# A nanobody against the Pam3 baseplate plug gp18 domain

The surface covered by this nanobody combined a largely nonpolar stretch of the target's strands with the neighbouring loops and the N terminus. The target was a cyanophage baseplate Pam3 plug gp18 domain-containing protein from Bacillota. Nothing was measured experimentally; all structures and binding effects were computational predictions.

Target sequence: MFIIPLTTSPNQKFTSTIPVDGKKIKFNFFLRFNTEAKYWVLDIFDSKNDSLIVSVNLVCGSNLLEQYSYLNIGSAYILKVDATLAGDKPNEYNLGTDFLLLWGDTL

Starting nanobody: EVQLVESGGGLVQTGGSLRLSCTASGSLSNFIQMGWYRQVPGTQYELVAGILIDGRTKYEDSVKGRFTISRDNAKNTLYLQMNSLKPEDTGMYYCAGYYLRSGKYSWGQGTQVTVSS

Computed backbone of the complex, before any changes:
């Protein structure tokens, strides 16, 4: 399980090389905050900058990549680091601190 | 399904120490986050100390420097070393962890800590 370091910058582009299924996969990420709906949205691109998944909402609970298992890019989760925190999604101030993005092997 | 069982609570004088233990029925590696929580009677739980699977820790401000969270994967046990105890540390202490397969927290039943003046 790999923790992806995130900040509260409302428009983030970054590259991450993640261990998945015994191999390292290089991703390009675009992360943005939707100020109207009050949630974070992640776009996932391969190393050639071709889109893999667009508009993933960052919410707690199930595997964020569940419906994309055919891509073999692993599994992803939002972890709430304190069980007493209210809500099931990060707001514009607590992504990367109270709520963490985790990436793991394909399920 | 995974059970967490706390032990090590009790009555101690101000300035004393206690070591809380939390034993899991399964492997601790199944928990990507574990922590110790305490309850103010009749109100909400608060996180006292937390530890992530990568070893990062977090402490409530009032316990920093006095409490230490640690994990022993070989013994399947989470610890809270509590030093320099104060009466305001009195409460019910719970072990809890985020179990990835269920996507939710599992809670123990709690152990009472009472600090006398």
């Amino acid at each position: 399980m790999f923790i992806i370091p995130l900040t509260t910058s409302p428009n983030q582009k970054f590259t991450s090389t993640i261990p998945v299924d015994g191999k390292k996969i290089k991703f390009n990420f675009f992360l943005r905050f939707n100020t109207e709906a009050k949630y974070w949205v992640l776009d996932i691109f391969d190393s050639k900058n071709d889109s893999l998944i667009v508009s993933v909402n960052l919410v707690c609970g199930s595997n964020l990549l569940e419906q994309y298992s055919y891509l073999n890019i692993g599994s992803a989760y939002i972890l709430k680091v304190d069980a007493t925190l209210a809500g099931d999604k990060p707001n514009e101030y607590n992504l990367g601190t109270d709520f963490l993005l985790l990436w793991g092997d394909t399920l | 399904e995974v059970q967490l069982v706390e032990s090590g609570g009790g009555l101690v004088q101000t300035g004393g120490s206690l070591r809380l233990s939390c034993t899991a029925s399964g492997s601790l590696s199944n928990f990507i986050q574990m922590g110790w929580y305490r309850q103010v009677p009749g109100t909400q739980y608060e996180l006292v100390a937390g530890i992530l699977i990568d070893g990062r820790t977090k402490y409530e401000d009032s316990v920093k420097g006095r409490f230490t969270i640690s994990r022993d994967n070989a013994k399947n046990t989470l610890y809270l070393q509590m030093n320099s105890l104060k009466p305001e540390d009195t409460g019910m202490y719970y072990c809890a962890g985020y179990y990835l397969r269920s996507g939710k927290y599992s809670w123990g039943q709690g152990t009472q800590v009472t600090v006398s003046s």

Numbering runs sequentially along each chain, with no antibody scheme. At the start, the binder's CDR1 lay over target L79, V81 and L102, CDR2 lay near I3, and CDR3 reached M1, Y77, L79, K80 and A83. The framework met target D82, A83 and T84. Each trial mutated the working design, meaning the best binder up to that point, and was compared with it.

## The CDR3 and CDR2 contact patches

In trial 1, G to L at position 103 was predicted to leave the nanobody a better binder. This CDR3 glycine had only grazed target G61, whereas leucine rested against G61, S62 and Y77. The added side chain probably covered surface that glycine could not reach. L103 entered the working design.

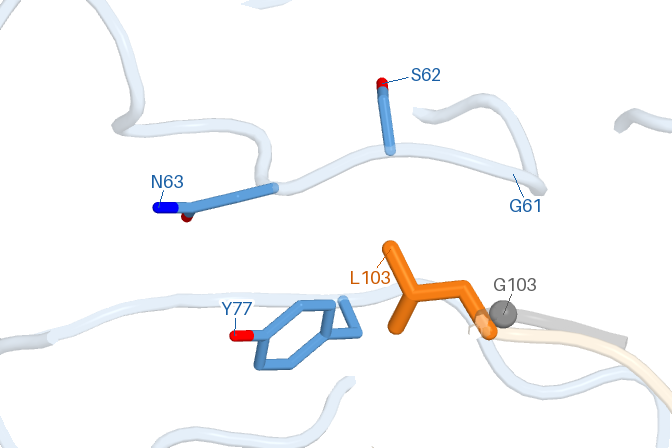
G to L at position 103, with the old residue in gray, the new one in orange, and target G61, S62, N63 and Y77 in blue. Each close-up shows one of several predicted models, with close polar atoms joined by dashes; the text goes by what most predictions agree on, which may be fewer bonds.

Trial 2, L to H at position 52, produced looser predicted binding than the working design. The CDR2 leucine had leaned on target L100, while histidine met target I3 instead. Trading a contact between two leucines for one made by a more polar ring may have been the cost. L52 stayed.

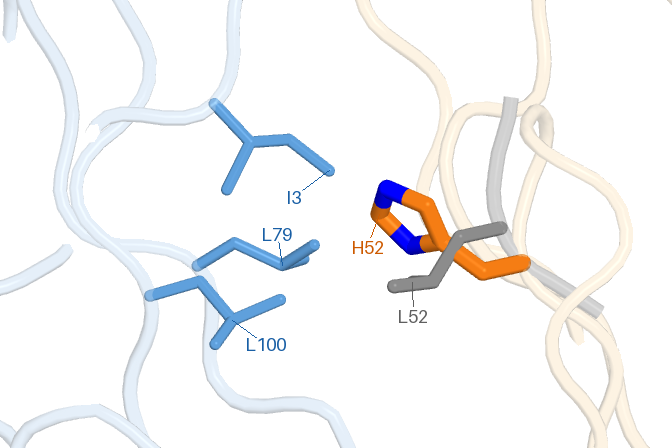
L to H at position 52, beside target I3, L79 and L100.

Trial 3, L to F at position 103, amounted to a neutral mutation for predicted binding. Phenylalanine covered the same target residues, G61, S62 and Y77, so the site apparently had room for a ring but offered it nothing extra. Leucine was kept.

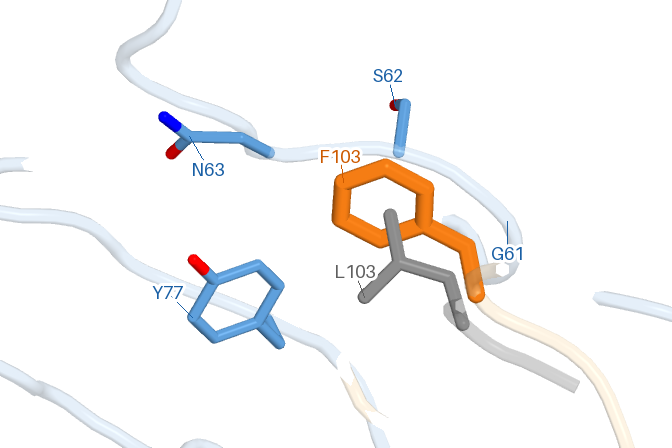
L to F at position 103, beside target G61, S62, N63 and Y77.

In trial 4, L to S at position 103 was predicted to make a poorer binder. Serine kept target G61 but lost S62 and Y77, suggesting that, like glycine, it was too short to span the patch. It was not adopted.

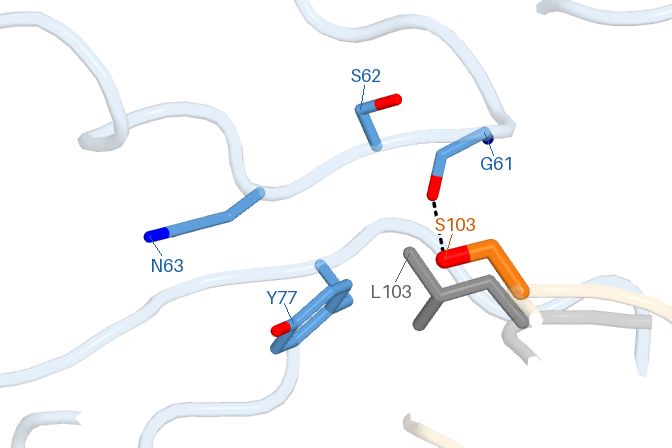
L to S at position 103, beside target G61, S62, N63 and Y77.

## The target's N terminus and adjacent strands

Trial 5 combined D to W at position 54, Y to I at 98, L to I at 100 and L to Y at 103, and produced far looser predicted binding. In CDR2, W54 extended the aspartate's contact with target I3 to M1 and F2. In CDR3, I98 still met target L79, but I100 lost Y77 and Y103 held only G61. Binder I32 also left target L102. Losing hold of Y77 may have outweighed gains that included binder I53 meeting target I3 and L102, but no mutation could be singled out. The set was discarded.

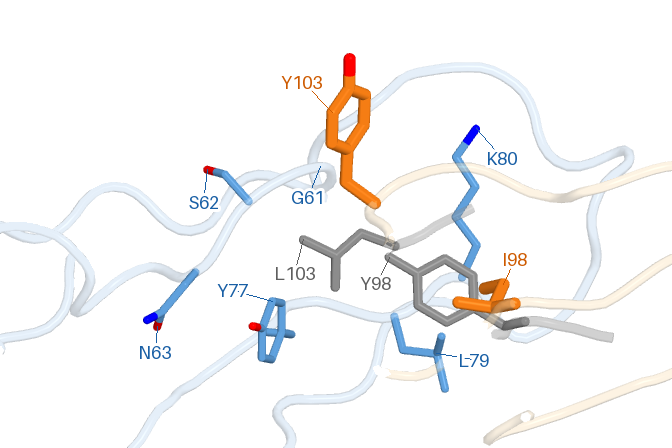
L to Y at position 103 and Y to I at 98, with target G61, S62, Y77 and L79.

Trial 6 made L to F at position 52, D to T at 54, L to E at 100 and L to D at 103, together a large downgrade to predicted binding. The complex could not be modelled reliably, so the new contacts were unknown. Acids had replaced CDR3 leucines that covered target M1, G61, S62 and Y77, and burying charge there could be costly. None of the mutations was kept.

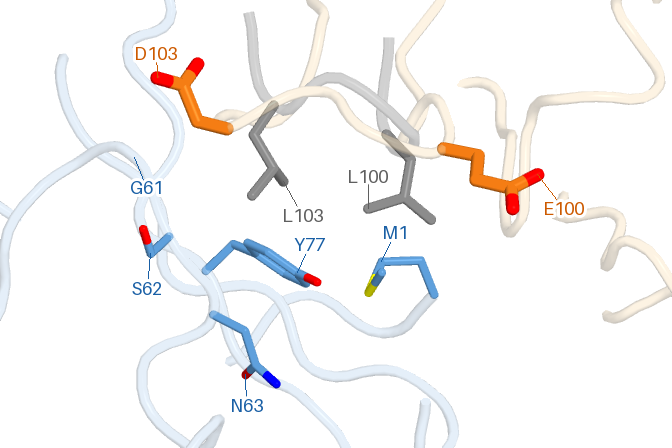
L to D at position 103 and L to E at 100, with target M1, G61, S62 and Y77.

In trial 7, I to K at position 32, L to R at 52, Y to W at 98 and L to E at 100 were predicted to leave a much poorer binder. Again there was no trustworthy placement. Charges had replaced side chains lying on target M1, Y77, L100 and L102, a plausible mismatch, and W98 added bulk where tyrosine had met target L79. This set shared E100 with the previous one, but neither isolated it. The working design stood.

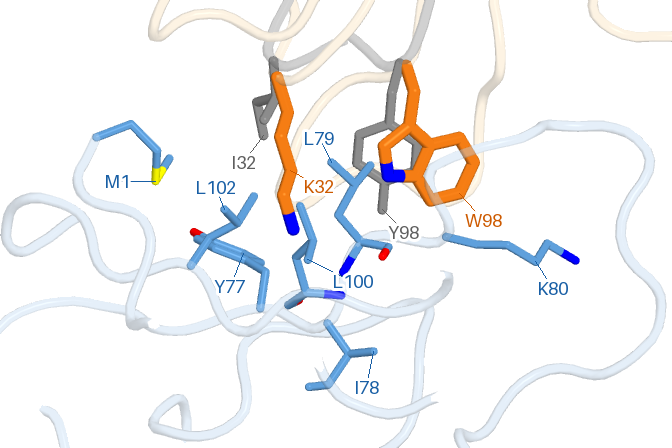
Y to W at position 98 and I to K at 32, with the variant laid onto the earlier design's pose near target M1, Y77, L79 and L102.

Trial 8, I to F at position 53, produced tighter predicted binding. The CDR2 isoleucine had only brushed target M1, while phenylalanine settled against M1 and I3. Its broad ring probably buried more of the nonpolar N terminus. F53 was carried forward alongside L103.

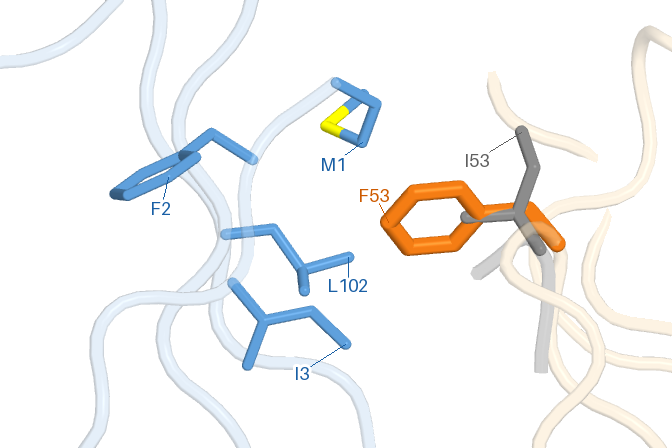
I to F at position 53, beside target M1, F2, I3 and L102.

Trial 9 joined I to V at position 32, L to I at 52, D to M at 54 and L to Y at 100, a major downgrade to predicted binding. The shorter V32 kept target L79 and L102 but lost M1. Positions 52 and 54 stayed marginal, and Y100 met target M1 and Y77 as leucine had. Binder L103 slipped off target G61, and binder Y105 lost a hydrogen bond to the D82 backbone. These scattered losses did not clearly explain so large a drop, and the set was dropped.

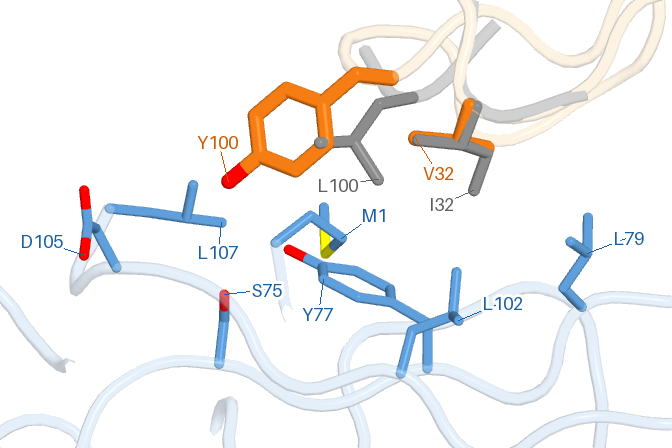
I to V at position 32 and L to Y at 100, with target M1, Y77, L79 and L102.

## The target stretch from L79 to A83

In trial 10, Q to E at position 33 was predicted to make a far poorer binder. The CDR1 glutamine had rested on target L79 and hydrogen-bonded to the V81 backbone; glutamate hardly reached either. Binder Y105 also lost its bonds to the target backbone at V81 and D82. Glutamate has a similar shape but is charged and lacks the amide donor, which probably suited this nonpolar spot badly. Q33 stayed.

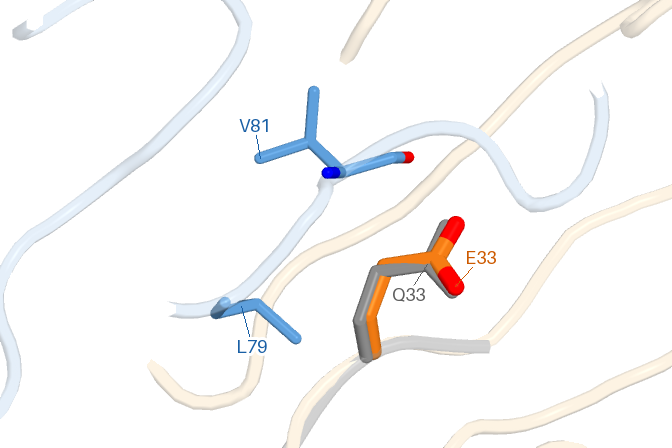
Q to E at position 33, beside target L79 and V81.

Trial 11 combined I to T at position 32, L to I at 52, R to I at 56 and Y to H at 105, and gave looser predicted binding. T32 kept target L102 but lost M1 and L79, while positions 52 and 56 contributed little before or after. In CDR3, Y105 had contacted target K80 and A83 and hydrogen-bonded to the backbone from K80 to D82; histidine retained only A83. The smaller side chains at 32 and 105 were both plausible causes, and the set was not kept.

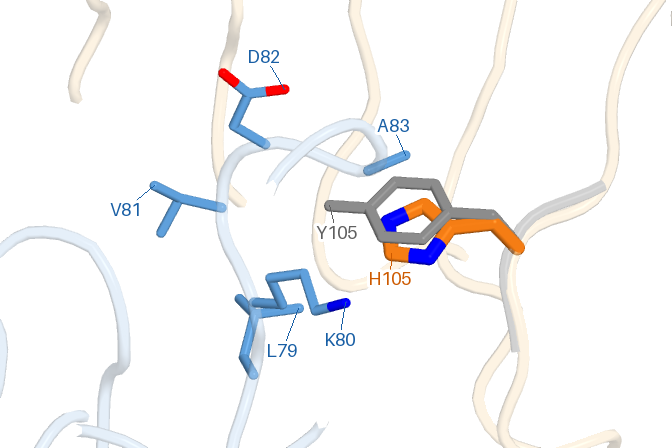
Y to H at position 105, beside target L79 through A83.

Trial 12, Q to F at position 33, counted as a downgrade to predicted binding. Phenylalanine lay against target L79 and V81 but could not make glutamine's hydrogen bond, and binder Y105 lost its bond to the target D82 backbone. The ring's bulk may have shifted its neighbours, even though binder L52 gained contact with target L100. Glutamine was retained.

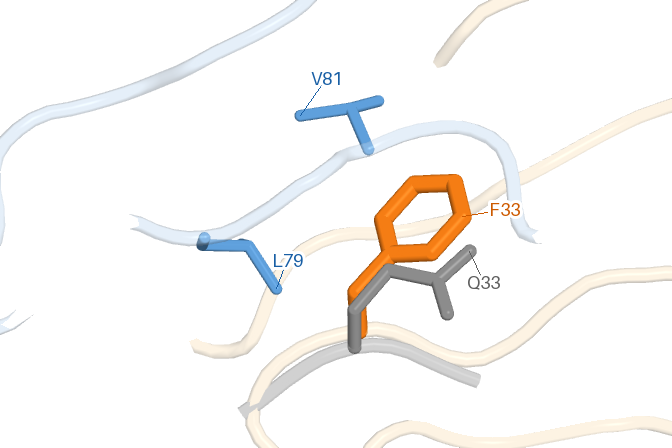
Q to F at position 33, beside target L79 and V81.

In trial 13, Y to I at position 105 was predicted to leave a poorer binder. Isoleucine made none of tyrosine's hydrogen bonds and only skimmed target A83. Binder L103 also lost target G61 and S62, and binder W107 lost A83, suggesting that the large ring helped seat this whole side of the binder. Y105 stayed.

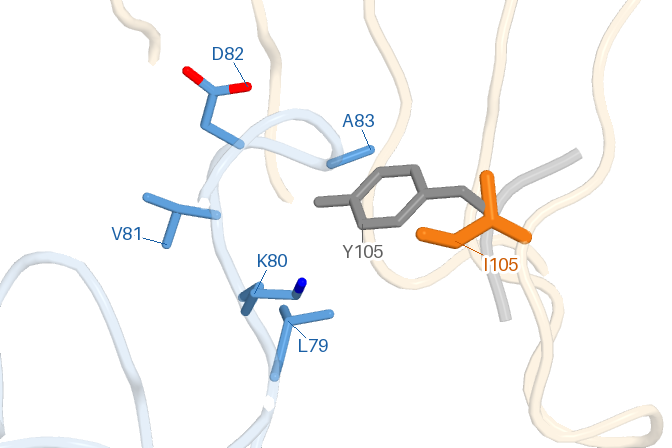
Y to I at position 105, beside target L79 through A83.

Trial 14, Y to F at position 98, produced roughly equivalent predicted binding. Either ring lay on target L79, so the hydroxyl seemed dispensable in this design. Binder Q33 gained contact with target V81, while binder Y105 lost its bond to the D82 backbone. Tyrosine was kept.

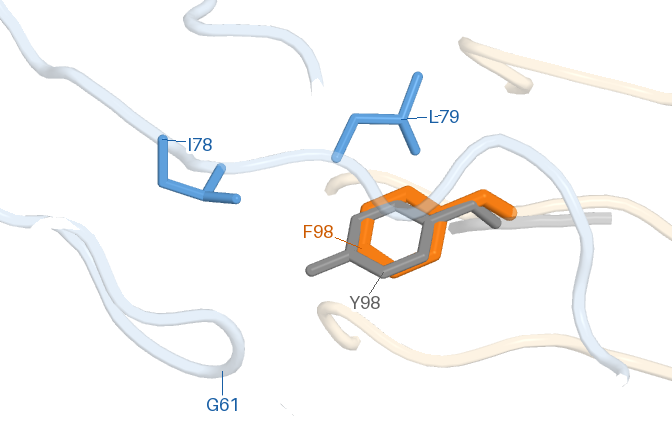
Y to F at position 98, beside target G61, I78 and L79.

Trial 15 made I to L at position 32, Q to V at 33, S to T at 102 and Y to W at 105, together an upgrade to predicted binding. L32 kept target M1, L79 and L102, V33 kept L79 without glutamine's hydrogen bond, and position 102 still had no consistent contact. W105 gave up tyrosine's backbone bonds and spread across target V81, D82 and A83. Binder F53 now reached target L102, and binder Y98 hydrogen-bonded to the G61 backbone. A closer overall fit may have compensated for the lost bonds, though no single mutation could be credited. All four joined the working design.

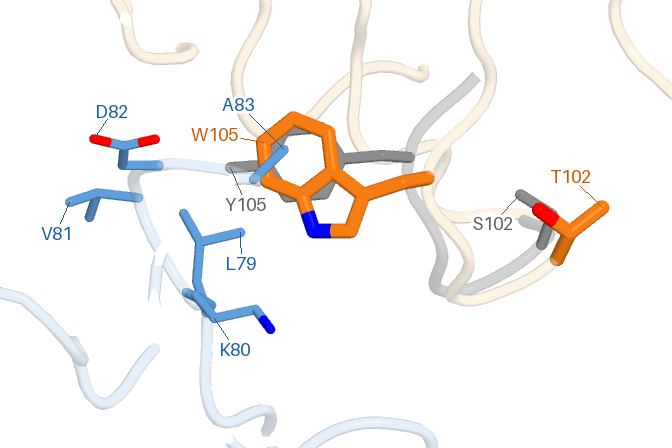
Y to W at position 105 and S to T at 102, with target L79 through A83.

## The target's G61 loop and the edge near I3

In trial 16, L to V at position 103 was predicted to make a poorer binder. Valine touched target G61 but lost S62 and Y77, and binder Y98 lost its bond to the G61 backbone. Since nonpolar valine lost the same contacts as polar serine, short reach was the likely problem. L103 stayed.

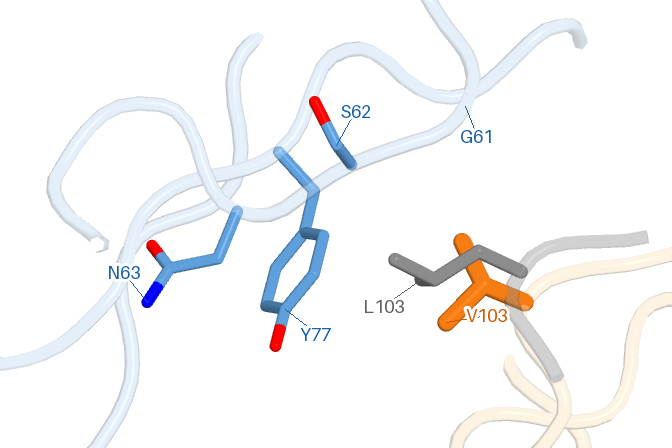
L to V at position 103, beside target G61, S62, N63 and Y77.

Trial 17, D to T at position 54, gave about the same predicted binding. Threonine made firmer contact with target I3 than aspartate had, but this peripheral contact apparently added little. D54 was retained.

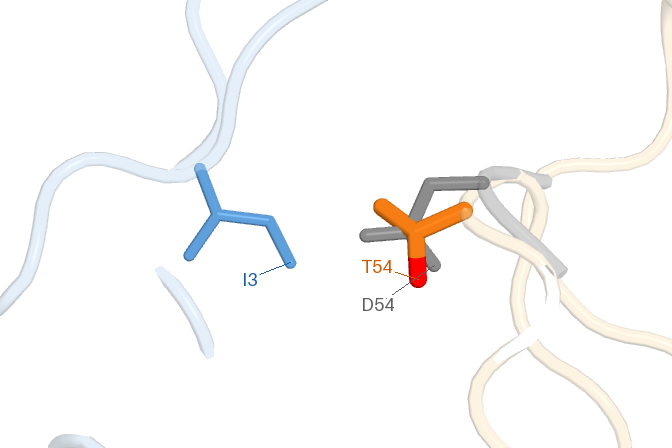
D to T at position 54, beside target I3.

Trial 18, L to E at position 103, came out as a neutral mutation for predicted binding. Glutamate lost target G61 but lay against S62 and Y77, hydrogen-bonding to both and to the N63 backbone. Those bonds may have been offset by partial burial of its charge and by the nearby target E66, also negative. Leucine stayed, though the patch seemed able to accept a polar residue of sufficient length.

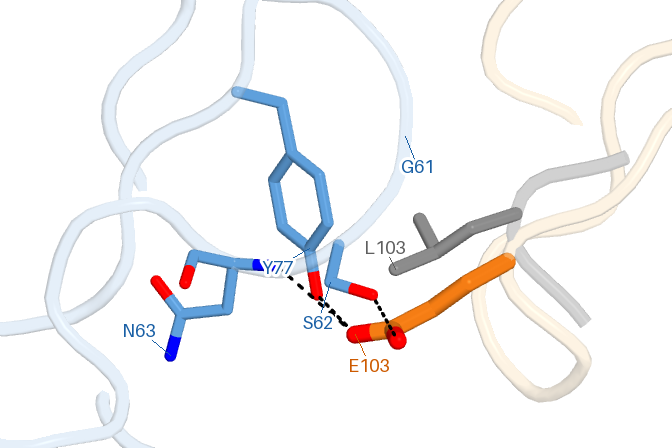
L to E at position 103, beside target G61, S62, N63 and Y77.

In trial 19, L to I at position 32, D to T at 54, R to G at 56 and Y to K at 98 were predicted to leave a far poorer binder. I32 lost target M1, T54 met I3, and G56 gave up arginine's faint contact with I3. K98 stayed on target L79, but its backbone hydrogen bond moved from G61 to K80. Binder V33, F53 and L100 lost target L79, L102 and Y77, respectively. T54 had been neutral alone, so suspicion fell on the others, perhaps the charge placed over L79. The set was not adopted.

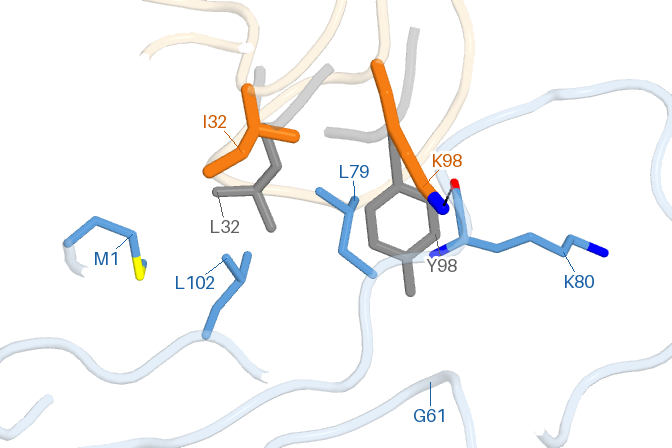
L to I at position 32 and Y to K at 98, with target M1, G61, L79, K80 and L102.

## The interface as a whole

The best design was the one from trial 15, carrying L32, V33, F53, T102, L103 and W105. Its interface was modelled with confidence, and it was predicted to bind far better than the starting nanobody.

Final nanobody: EVQLVESGGGLVQTGGSLRLSCTASGSLSNFLVMGWYRQVPGTQYELVAGILFDGRTKYEDSVKGRFTISRDNAKNTLYLQMNSLKPEDTGMYYCAGYYLRTLKWSWGQGTQVTVSS

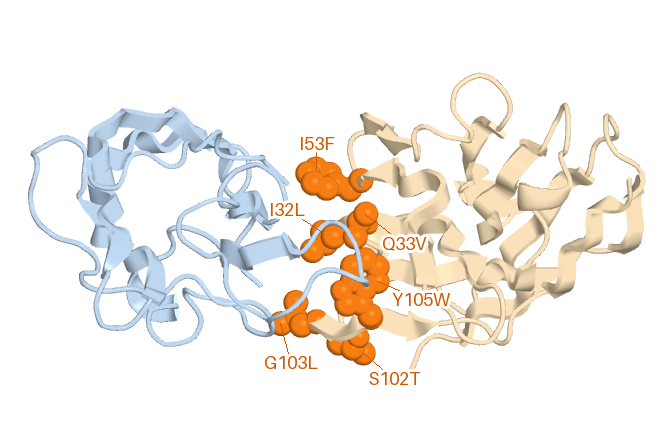
The final complex, with the target in pale blue, the binder in pale orange, and side chains that differ from the start as orange spheres.

The predictions favored nonpolar coverage of target M1, I3, Y77, L79, L100 and L102. On the binder this came from aliphatic residues at 32, 33, 52 and 100, phenylalanine at 53, and a ring at 98, where tyrosine and phenylalanine were comparable. Position 103 needed enough reach to meet target S62 and Y77, which leucine, phenylalanine and glutamate supplied. Position 105 did best with a large aromatic along the target's K80 to A83 stretch, beside the unmutated framework residues Y37, L47 and W107. Support for L32, V33 and W105 came only from their joint trial.

The predictions disfavored short side chains at binder position 103, isoleucine at 105, histidine at 52, and glutamate or phenylalanine at 33. They also argued against new charges over the nonpolar strands, although outside position 33 that evidence came from combined mutations.